# A nanobody against an anti-anti-sigma factor

A binder at this site had to cover exposed hydrophobic side chains on a helical surface while accommodating the charges around them. Burying nonpolar atoms is generally favorable, but a charged or polar group that loses its water needs a partner in return.

The target was an anti-anti-sigma factor from Jatrophihabitans endophyticus, or possibly one domain of it: MPPYPSLDPPRRFVLDPEIAEGDVDGDGVRVARVGGELDYVVTPRLRGDLLDRVDGAATLVLDLSEVTLLSAAAMEMLLAVDVLGTARGCEVRIVAGTRAVRRPLTLTGLDERLRLFDSLDAARRG

The starting binder was a nanobody (VHH): QVKLEESGGGLVQAGGSLRLSCAASERLNDDDEVAWFRQAPGAEREFVAVINLNDGKAYYADSVKGRFTISRDNAKVTVYLQMNNLKREDTAVYFCAVIKTSDRRAGFRPKAYWGQGTQVTVSS

In silico complex, binder last:
């Protein structure tokens, strides 16, 4: 039985471990699914979790299809993960197929810097 | 290999300014990016700013937007971080990193080269 966390995060944060055993496919692609509201409270822990998934993968696909709110803190976290991931030899691809995710990225201009895809299938193909 | 040297750190009062420099041992390529990170004692290294050397487009961590400006010289040997309106939470060791996209081959990922860091301390 895993230890209980000291405090559960709000329902607005879910790091979905949809990645199967072995996490990385034959092309070195790992998928991490994230859902809920991504605000400043949850982003520090999420950043660390995502950077852990960068290690050992040639490509990390961040599937944000279930994200309902993408705060400024979360957008900064995505940029930081992208820059640090690249520095470690891991390309980061982001599934941003919903308005809740795409609109704030467009308004801030981060859509021009991050590698965005409309679907998981598109992100897997690159 | 590219060697990087940070300078310009020091002790400054809150509300003050500093300019950090990141000097490369050789001219950097147009497709390269340079990023600044910082690390406070006991904390993980935190993204601060990144600039694309070709077009000069820059992106910032939310905590520093409007106060910090990253820029590059015309010779693309030195990148600067102008830090204004400094706060106590800006106290950290600041590192620059060059992300070499010009070394990219088909199927290879870009690599980063890091400096050794320069201390910035903001006092009340």
């Amino acid at each position: 039985m895993p230890p209980y966390p000291s405090l559960d995060p709000p329902r607005r944060f879910v790091l979905d471990p949809e990645i199967a055993e072995g996490d990385v496919d034959g092309d070195g692609v790992r998928v991490a699914r994230v859902g809920g509201e991504l605000d400043y409270v949850v982003t520090p822990r999420l950043r660390g979790d995502l950077l852990d998934r960068v290690d050992g993968a040639a490509t990390l696909v961040l599937d944000l299809s279930e994200v309902t709110l993408l705060s400024a803190a979360a957008m900064e976290m995505l940029l930081a993960v992208d820059v640090l991931g690249t520095a470690r030899g891991c390309e980061v691809r982001i599934v941003a197929g919903t308005r809740a995710v795409r609109r704030p990225l467009t308004l801030t201009g981060l859509d021009e810097r991050l590698r965005l895809f409309d679907s998981l299938d598109a992100a897997r193909r690159g | 290999q590219v060697k990087l040297e940070e300078s310009g750190g020091g002790l400054v009062q809150a509300g003050g300014s500093l300019r950090l420099s990141c000097a490369a041992s050789e001219r950097l390529n147009d497709d390269d990016e340079v990023a600044w990170f910082r690390q406070a004692p006991g904390a993980e290294r935190e993204f601060v700013a990144v600039i694309n050397l070709n077009d000069g487009k820059a992106y910032y961590a939310d905590s520093v937007k409007g106060r910090f400006t990253i820029s590059r010289d015309n010779a693309k040997v030195t990148v600067y971080l102008q830090m204004n309106n400094l706060k106590r939470e800006d106290t950290a060791v600041y590192f620059c990193a060059v992300i070499k996209t010009s070394d990219r081959r088909a199927g290879f990922r870009p690599k980063a080269y890091w400096g050794q860091g320069t201390q910035v301390t903001v006092s009340s």

All structures and binding effects here were predicted by computation, with no experimental measurements. Numbering runs sequentially along each chain, without an antibody scheme. Every replacement was made in the binder, on the best design so far, called the current lead.

## The CDR2 and CDR3 contacts

The first design combined K57Y and I99V. Lys57 in CDR2 had formed a salt bridge with target Glu112, and Ile99 in CDR3 had rested against target Thr86. The pair was a large predicted loss. No reliable binding pose emerged, so the cost could not be divided between the missing charge and the shorter side chain.

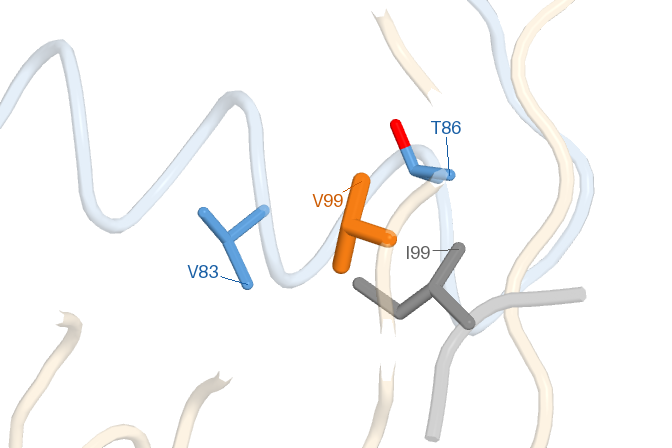
I99V beside target Val83 and Thr86, with the old side chain gray, the new one orange and target residues blue. Dashes in these pictures mark polar contacts in a single prediction; the text counts only contacts that most of the models share.

R109K exchanged a CDR3 arginine that touched target Ala58 and Gly89. Predicted affinity was essentially unchanged, and the starting sequence remained the current lead. Lysine reached only Gly89, while binder Trp114 picked up target Ala87, suggesting that the Ala58 contact was dispensable here.

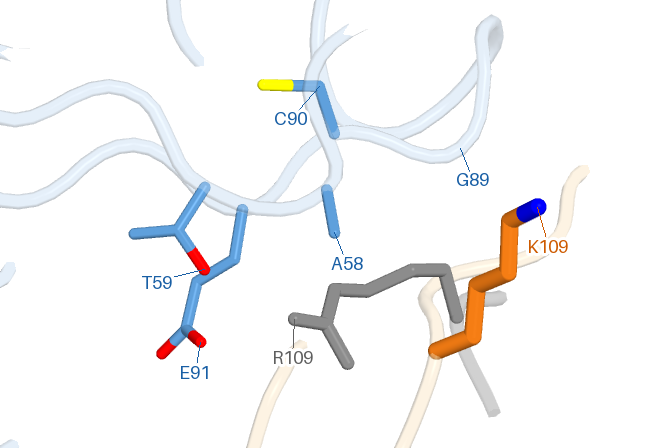
R109K with target Ala58, Gly89 and neighboring residues.

Next came Y59W with F108S. Tyr59 in CDR2 had lain against target Leu110 and Arg113, whereas Phe108 in CDR3 had no consistent contact. This design was computed to be favorable and became the current lead. Tryptophan kept both partners and added target Leu79, binder Trp114 gained target Ala87, and Ser108 made no lasting contact. The larger ring plausibly covered more hydrophobic surface, although the two replacements were not tested separately.

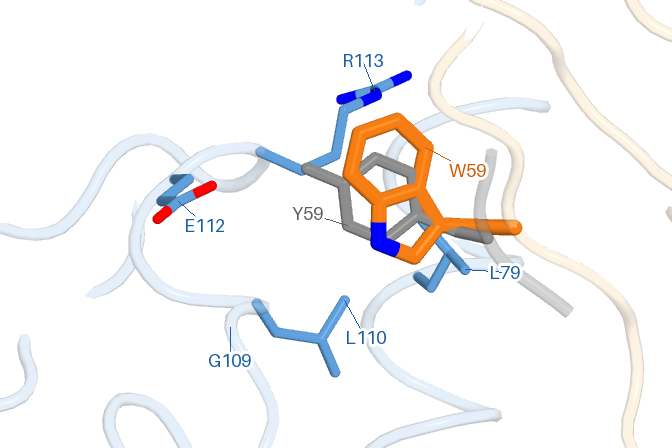
Y59W among target Leu79, Leu110 and Arg113.

R104E and A112V altered two CDR3 residues: Arg104, near the like-charged target Arg115, and Ala112, which touched target Ala87. Together they were expected to reduce affinity greatly. Glu104 found no stable partner, Val112 touched target Thr86 as well as Ala87, and binder Phe47 lost target Val83. Valine may have crowded the helix, but the charge reversal could also have contributed.

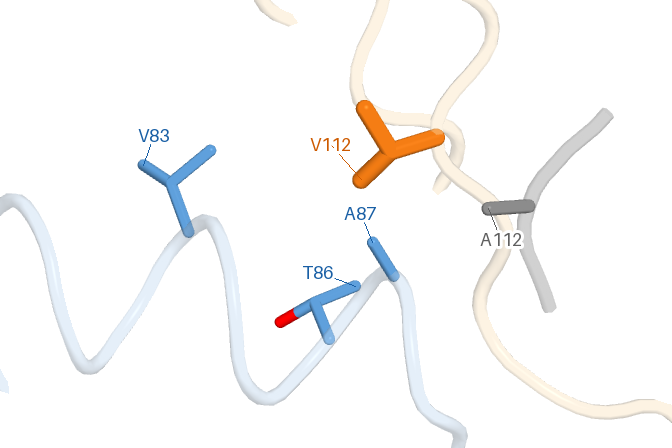
A112V against target Val83, Thr86 and Ala87.

Another design paired E33D with R109K. Glu33 in CDR1 had made a salt bridge with target Arg113, while Arg109 had touched target Ala58 and hydrogen-bonded to the backbone of target Gly89. The result was a predicted loss. Asp33 kept the bridge, but Lys109 had no persistent contact. Since R109K had been neutral earlier, the shorter acid was a suspect, though in this lead Arg109 also had a hydrogen bond to lose.

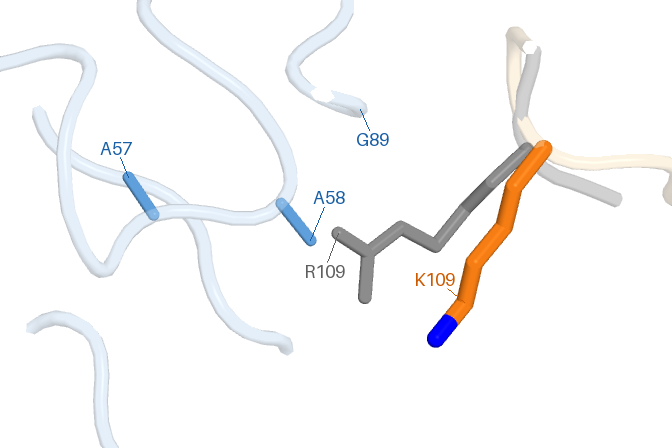
R109K near target Ala57, Ala58 and Gly89.

I99N alone replaced the isoleucine lying against target Thr86. It was computed to be strongly unfavorable. Asparagine still touched Thr86, so the likely problem was chemical: a partly buried amide gives up water and offers little hydrophobic surface in exchange.

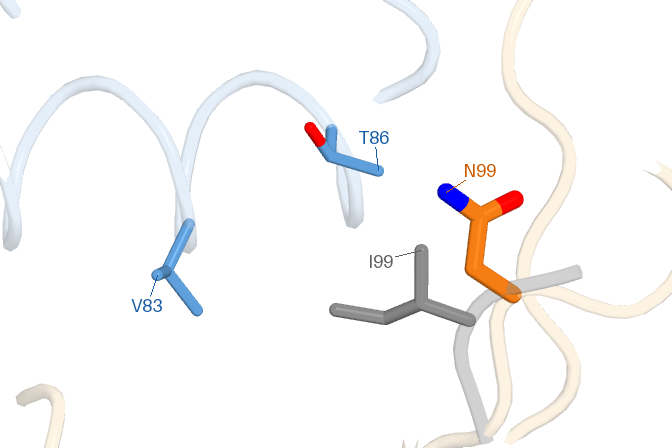
I99N beside target Val83 and Thr86.

## Position 59 and the target's leucines

W59S removed the ring that spanned target Leu79, Leu110 and Arg113. A large predicted loss followed. Serine only grazed Leu79 and Arg113, and a new contact between binder Arg109 and target Gly89 did not compensate. This single replacement suggested that the patch needed a broad side chain to cover it.

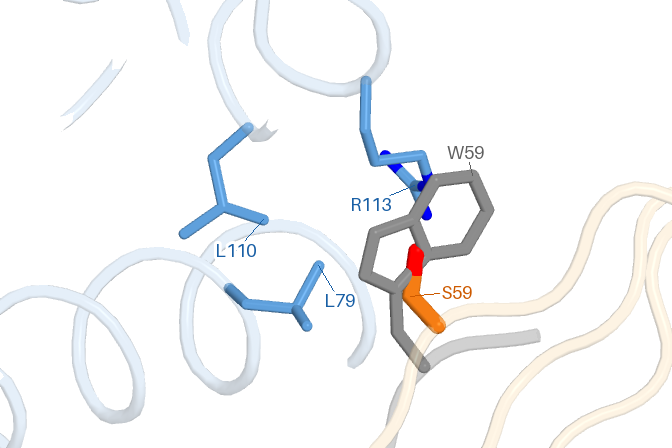
W59S with target Leu79, Leu110 and Arg113.

W59L changed the same ring, together with R109L at the arginine that met target Ala58 and the Gly89 backbone. The combination was expected to reduce affinity sharply. Leu59 retained target Leu110 and Arg113 but missed Leu79, and Leu109, whose side chain cannot hydrogen-bond, scarcely reached Gly89. Either change could have been responsible.

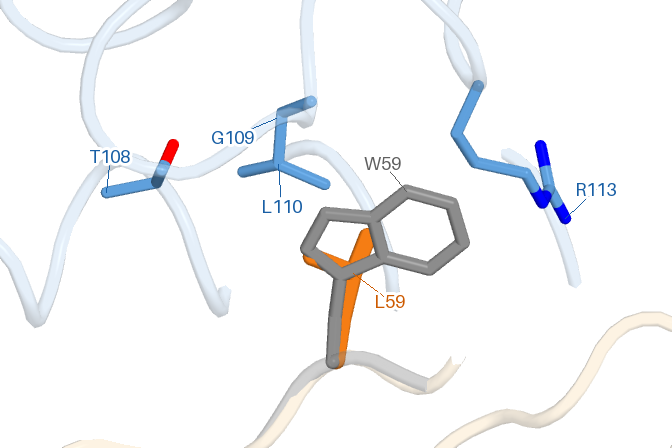
W59L near target Leu110 and Arg113, with the old binder laid onto the new pose.

## CDR3 at the helix end, and the flanking charges

K111S replaced a CDR3 lysine that had no regular contact with the target. It gave a predicted gain and joined Y59W and F108S in the current lead. Serine lightly touched target Thr86 and Ala87, and binder Pro110 gained target Cys90. A smaller side chain may have let the loop settle closer to the end of the helix.

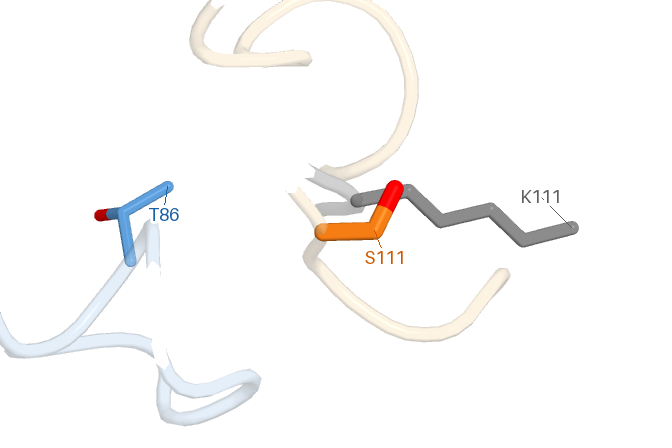
K111S beside target Thr86.

E33M and T101S came together. Glu33 had both packed against and paired with target Arg113, while Thr101 in CDR3 had just brushed target Thr86. The design was computed to be highly unfavorable. Met33 kept the packing without the salt bridge, Ser101 lost contact, and the pose shifted. Binder Lys57 parted from target Glu112, and binder Phe47 from target Leu79 and Val83, despite new contacts elsewhere. The acid may have helped to orient the binder, though its role was not isolated.

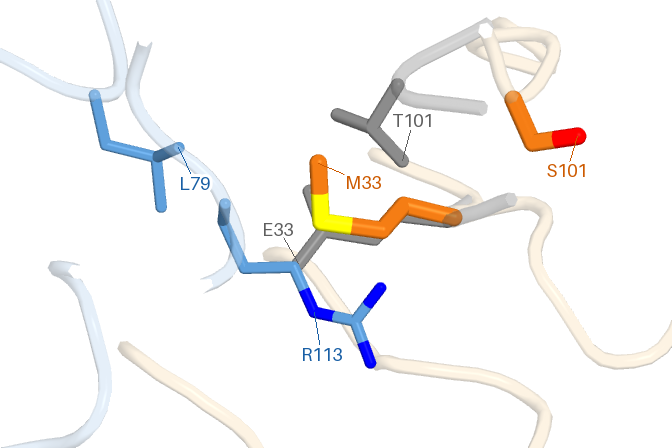
E33M and T101S with target Leu79 and Arg113, the old binder laid onto the new pose.

K57F and P110S replaced the lysine paired with target Glu112 and the proline touching target Thr86, Gly89, Cys90 and Glu91. The predicted loss was large, and no dependable pose was found. Both designs with an aromatic residue at position 57 had now behaved this way, which hinted that the salt bridge mattered, but each carried a second replacement.

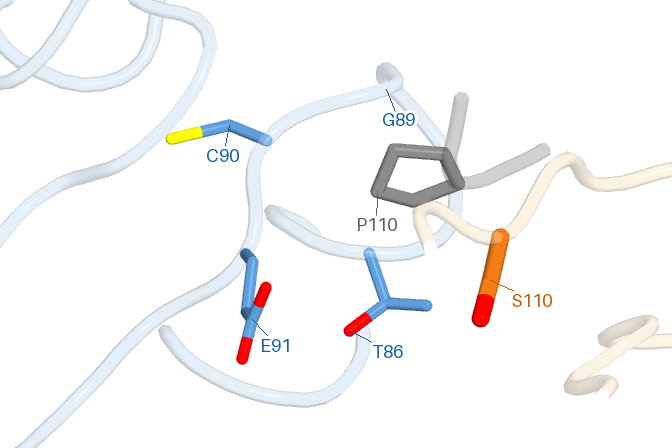
P110S near target Thr86, Gly89, Cys90 and Glu91, with the variant laid onto the earlier design's pose.

S102G and P110G placed glycines in CDR3, at a serine with no consistent contact and at that same proline. The pair was expected to enhance affinity, and both were carried into the current lead. Gly102 stayed free of the target, but Gly110 formed a backbone-to-backbone hydrogen bond with target Gly89, and binder Ser111 formed another with target Thr86. Glycine has the backbone NH that proline lacks and adopts a wider range of angles, which may have allowed this pairing. Gly102 could also have helped reshape the loop.

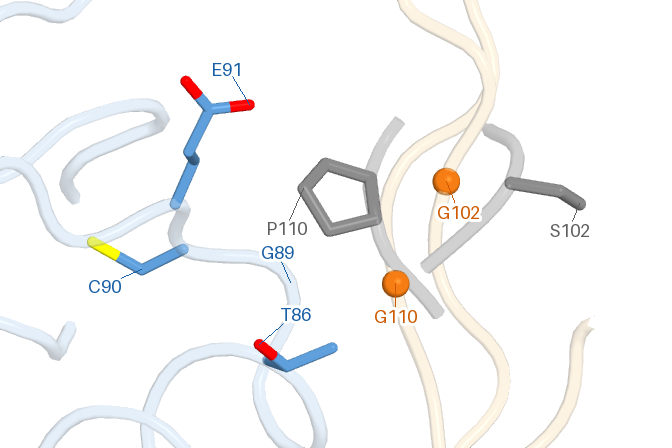
P110G and S102G with target Thr86, Gly89, Cys90 and Glu91.

## Side chains along CDR3

A112N changed the alanine resting on target Ala87. On its own, it was computed to be very unfavorable. Asparagine made no lasting contact, the pose moved, and binder Gly110 lost its hydrogen bond to target Gly89. As valine had suggested, there seemed to be little room here for more than a methyl group.

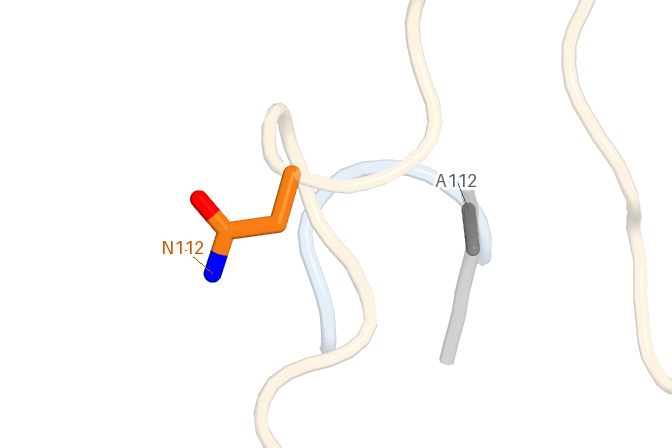
A112N with the old binder laid onto the new pose and no target residue close enough to be drawn.

T101R lengthened a residue that had only skimmed target Thr86. The computed effect was roughly neutral, and the current lead was kept. Arg101 approached the like-charged target Arg113, and binder Trp59 lost target Leu79. The contacts did not explain why these changes were tolerated.

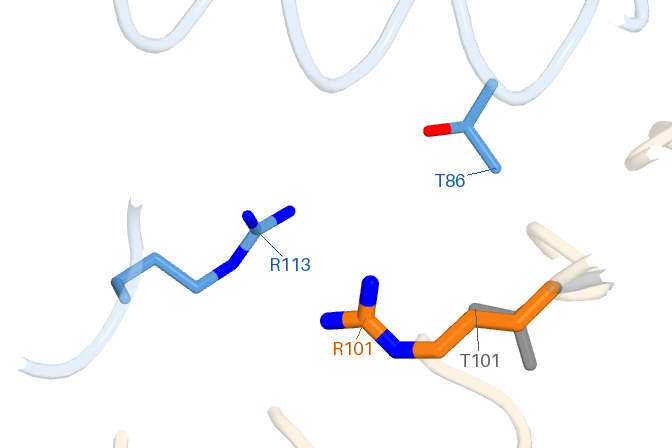
T101R between target Thr86 and Arg113.

In I99L with S111M, the original isoleucine had touched target Val83 and Thr86, and the serine had bonded through its backbone to Thr86. This was a predicted loss. Met111 preserved that bond, but Leu99 moved to target Ala87, and binder Trp114 lost target Leu84. Leucine's different branching or methionine's bulk may have disturbed the fit along the helix.

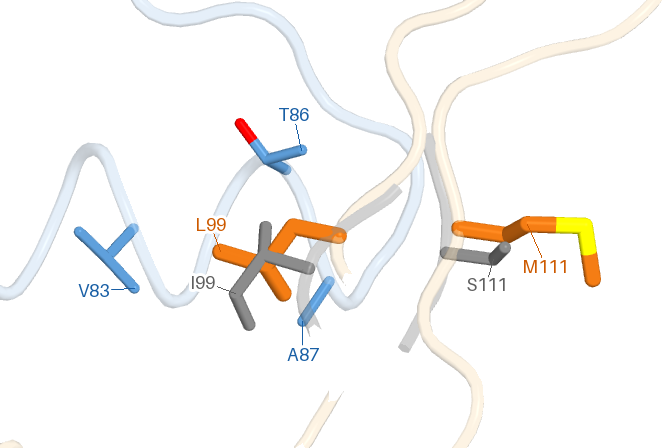
I99L and S111M along target Val83, Thr86 and Ala87.

S111Y and A112V enlarged neighbors that had, respectively, bonded to the target Thr86 backbone and touched target Ala87. They were expected to reduce affinity. Tyr111 made only glancing contact with Thr86, while Val112 touched both residues. The backbone bonds from binder positions 110 and 111 disappeared, and new hydrogen bonds from binder Trp59 and Arg109 did not make up for them. Added bulk probably displaced the loop.

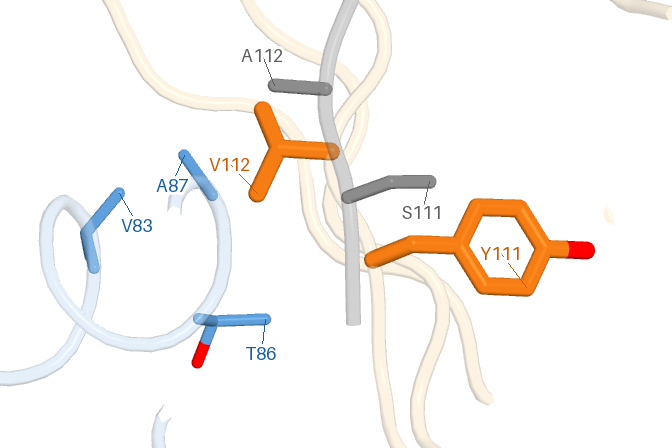
S111Y and A112V beside target Val83, Thr86 and Ala87.

G110A added a methyl group to the residue hydrogen-bonded to target Gly89. The predicted loss was large. Alanine touched target Thr86 but lost the hydrogen bond, despite having a backbone NH. The arrangement therefore seemed to depend on glycine's small size or conformational freedom.

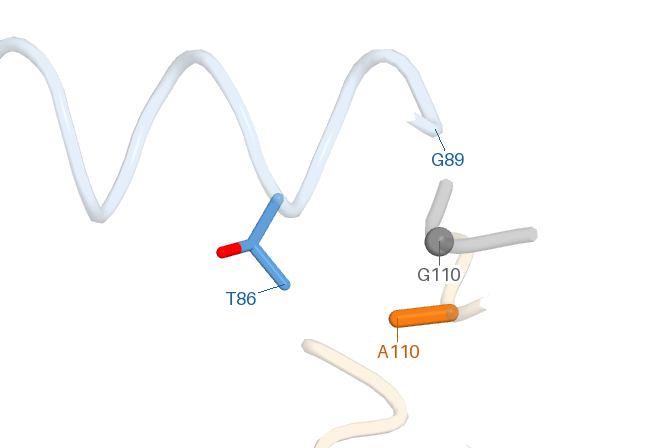
G110A near target Thr86 and Gly89.

## The whole interface

The best design carried Y59W, S102G, F108S, P110G and K111S. It was computed to be far more favorable than the start, with a confidently modelled interface.

Its sequence was: QVKLEESGGGLVQAGGSLRLSCAASERLNDDDEVAWFRQAPGAEREFVAVINLNDGKAWYADSVKGRFTISRDNAKVTVYLQMNNLKREDTAVYFCAVIKTGDRRAGSRGSAYWGQGTQVTVSS

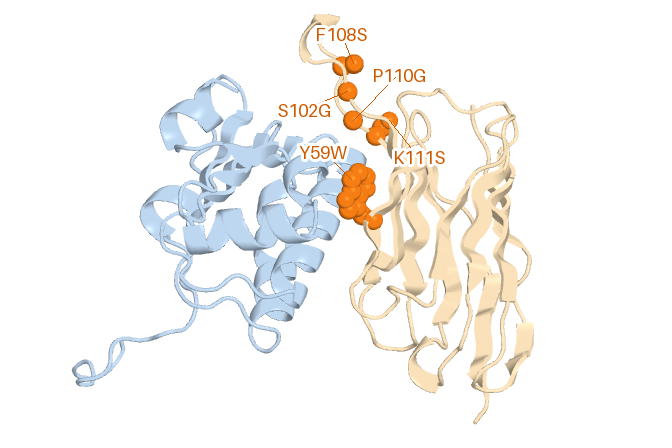
The final complex, with the target pale blue, the binder pale orange and side chains that differ from the start as orange spheres.

The predictions favored broad hydrophobic coverage, with binder Trp59 across target Leu79, Leu110 and Arg113, and binder Ile99 on target Val83 and Thr86. The framework residues Phe37, Phe47 and Trp114 covered the stretch from target Leu79 to Leu84, but were never varied.

At the edges, the favored designs kept binder Glu33 opposite target Arg113, binder Lys57 opposite target Glu112, and the untested binder Glu44 opposite target Arg47. At the helix end, the predictions favored small CDR3 residues: Gly110 and Ser111 for backbone hydrogen bonds to target Gly89 and Thr86, and Ala112 against target Ala87.

They argued against shrinking binder position 59, making position 99 polar, or adding bulk to that Gly-Ser-Ala segment, and less certainly against giving up the salt bridges at positions 33 and 57.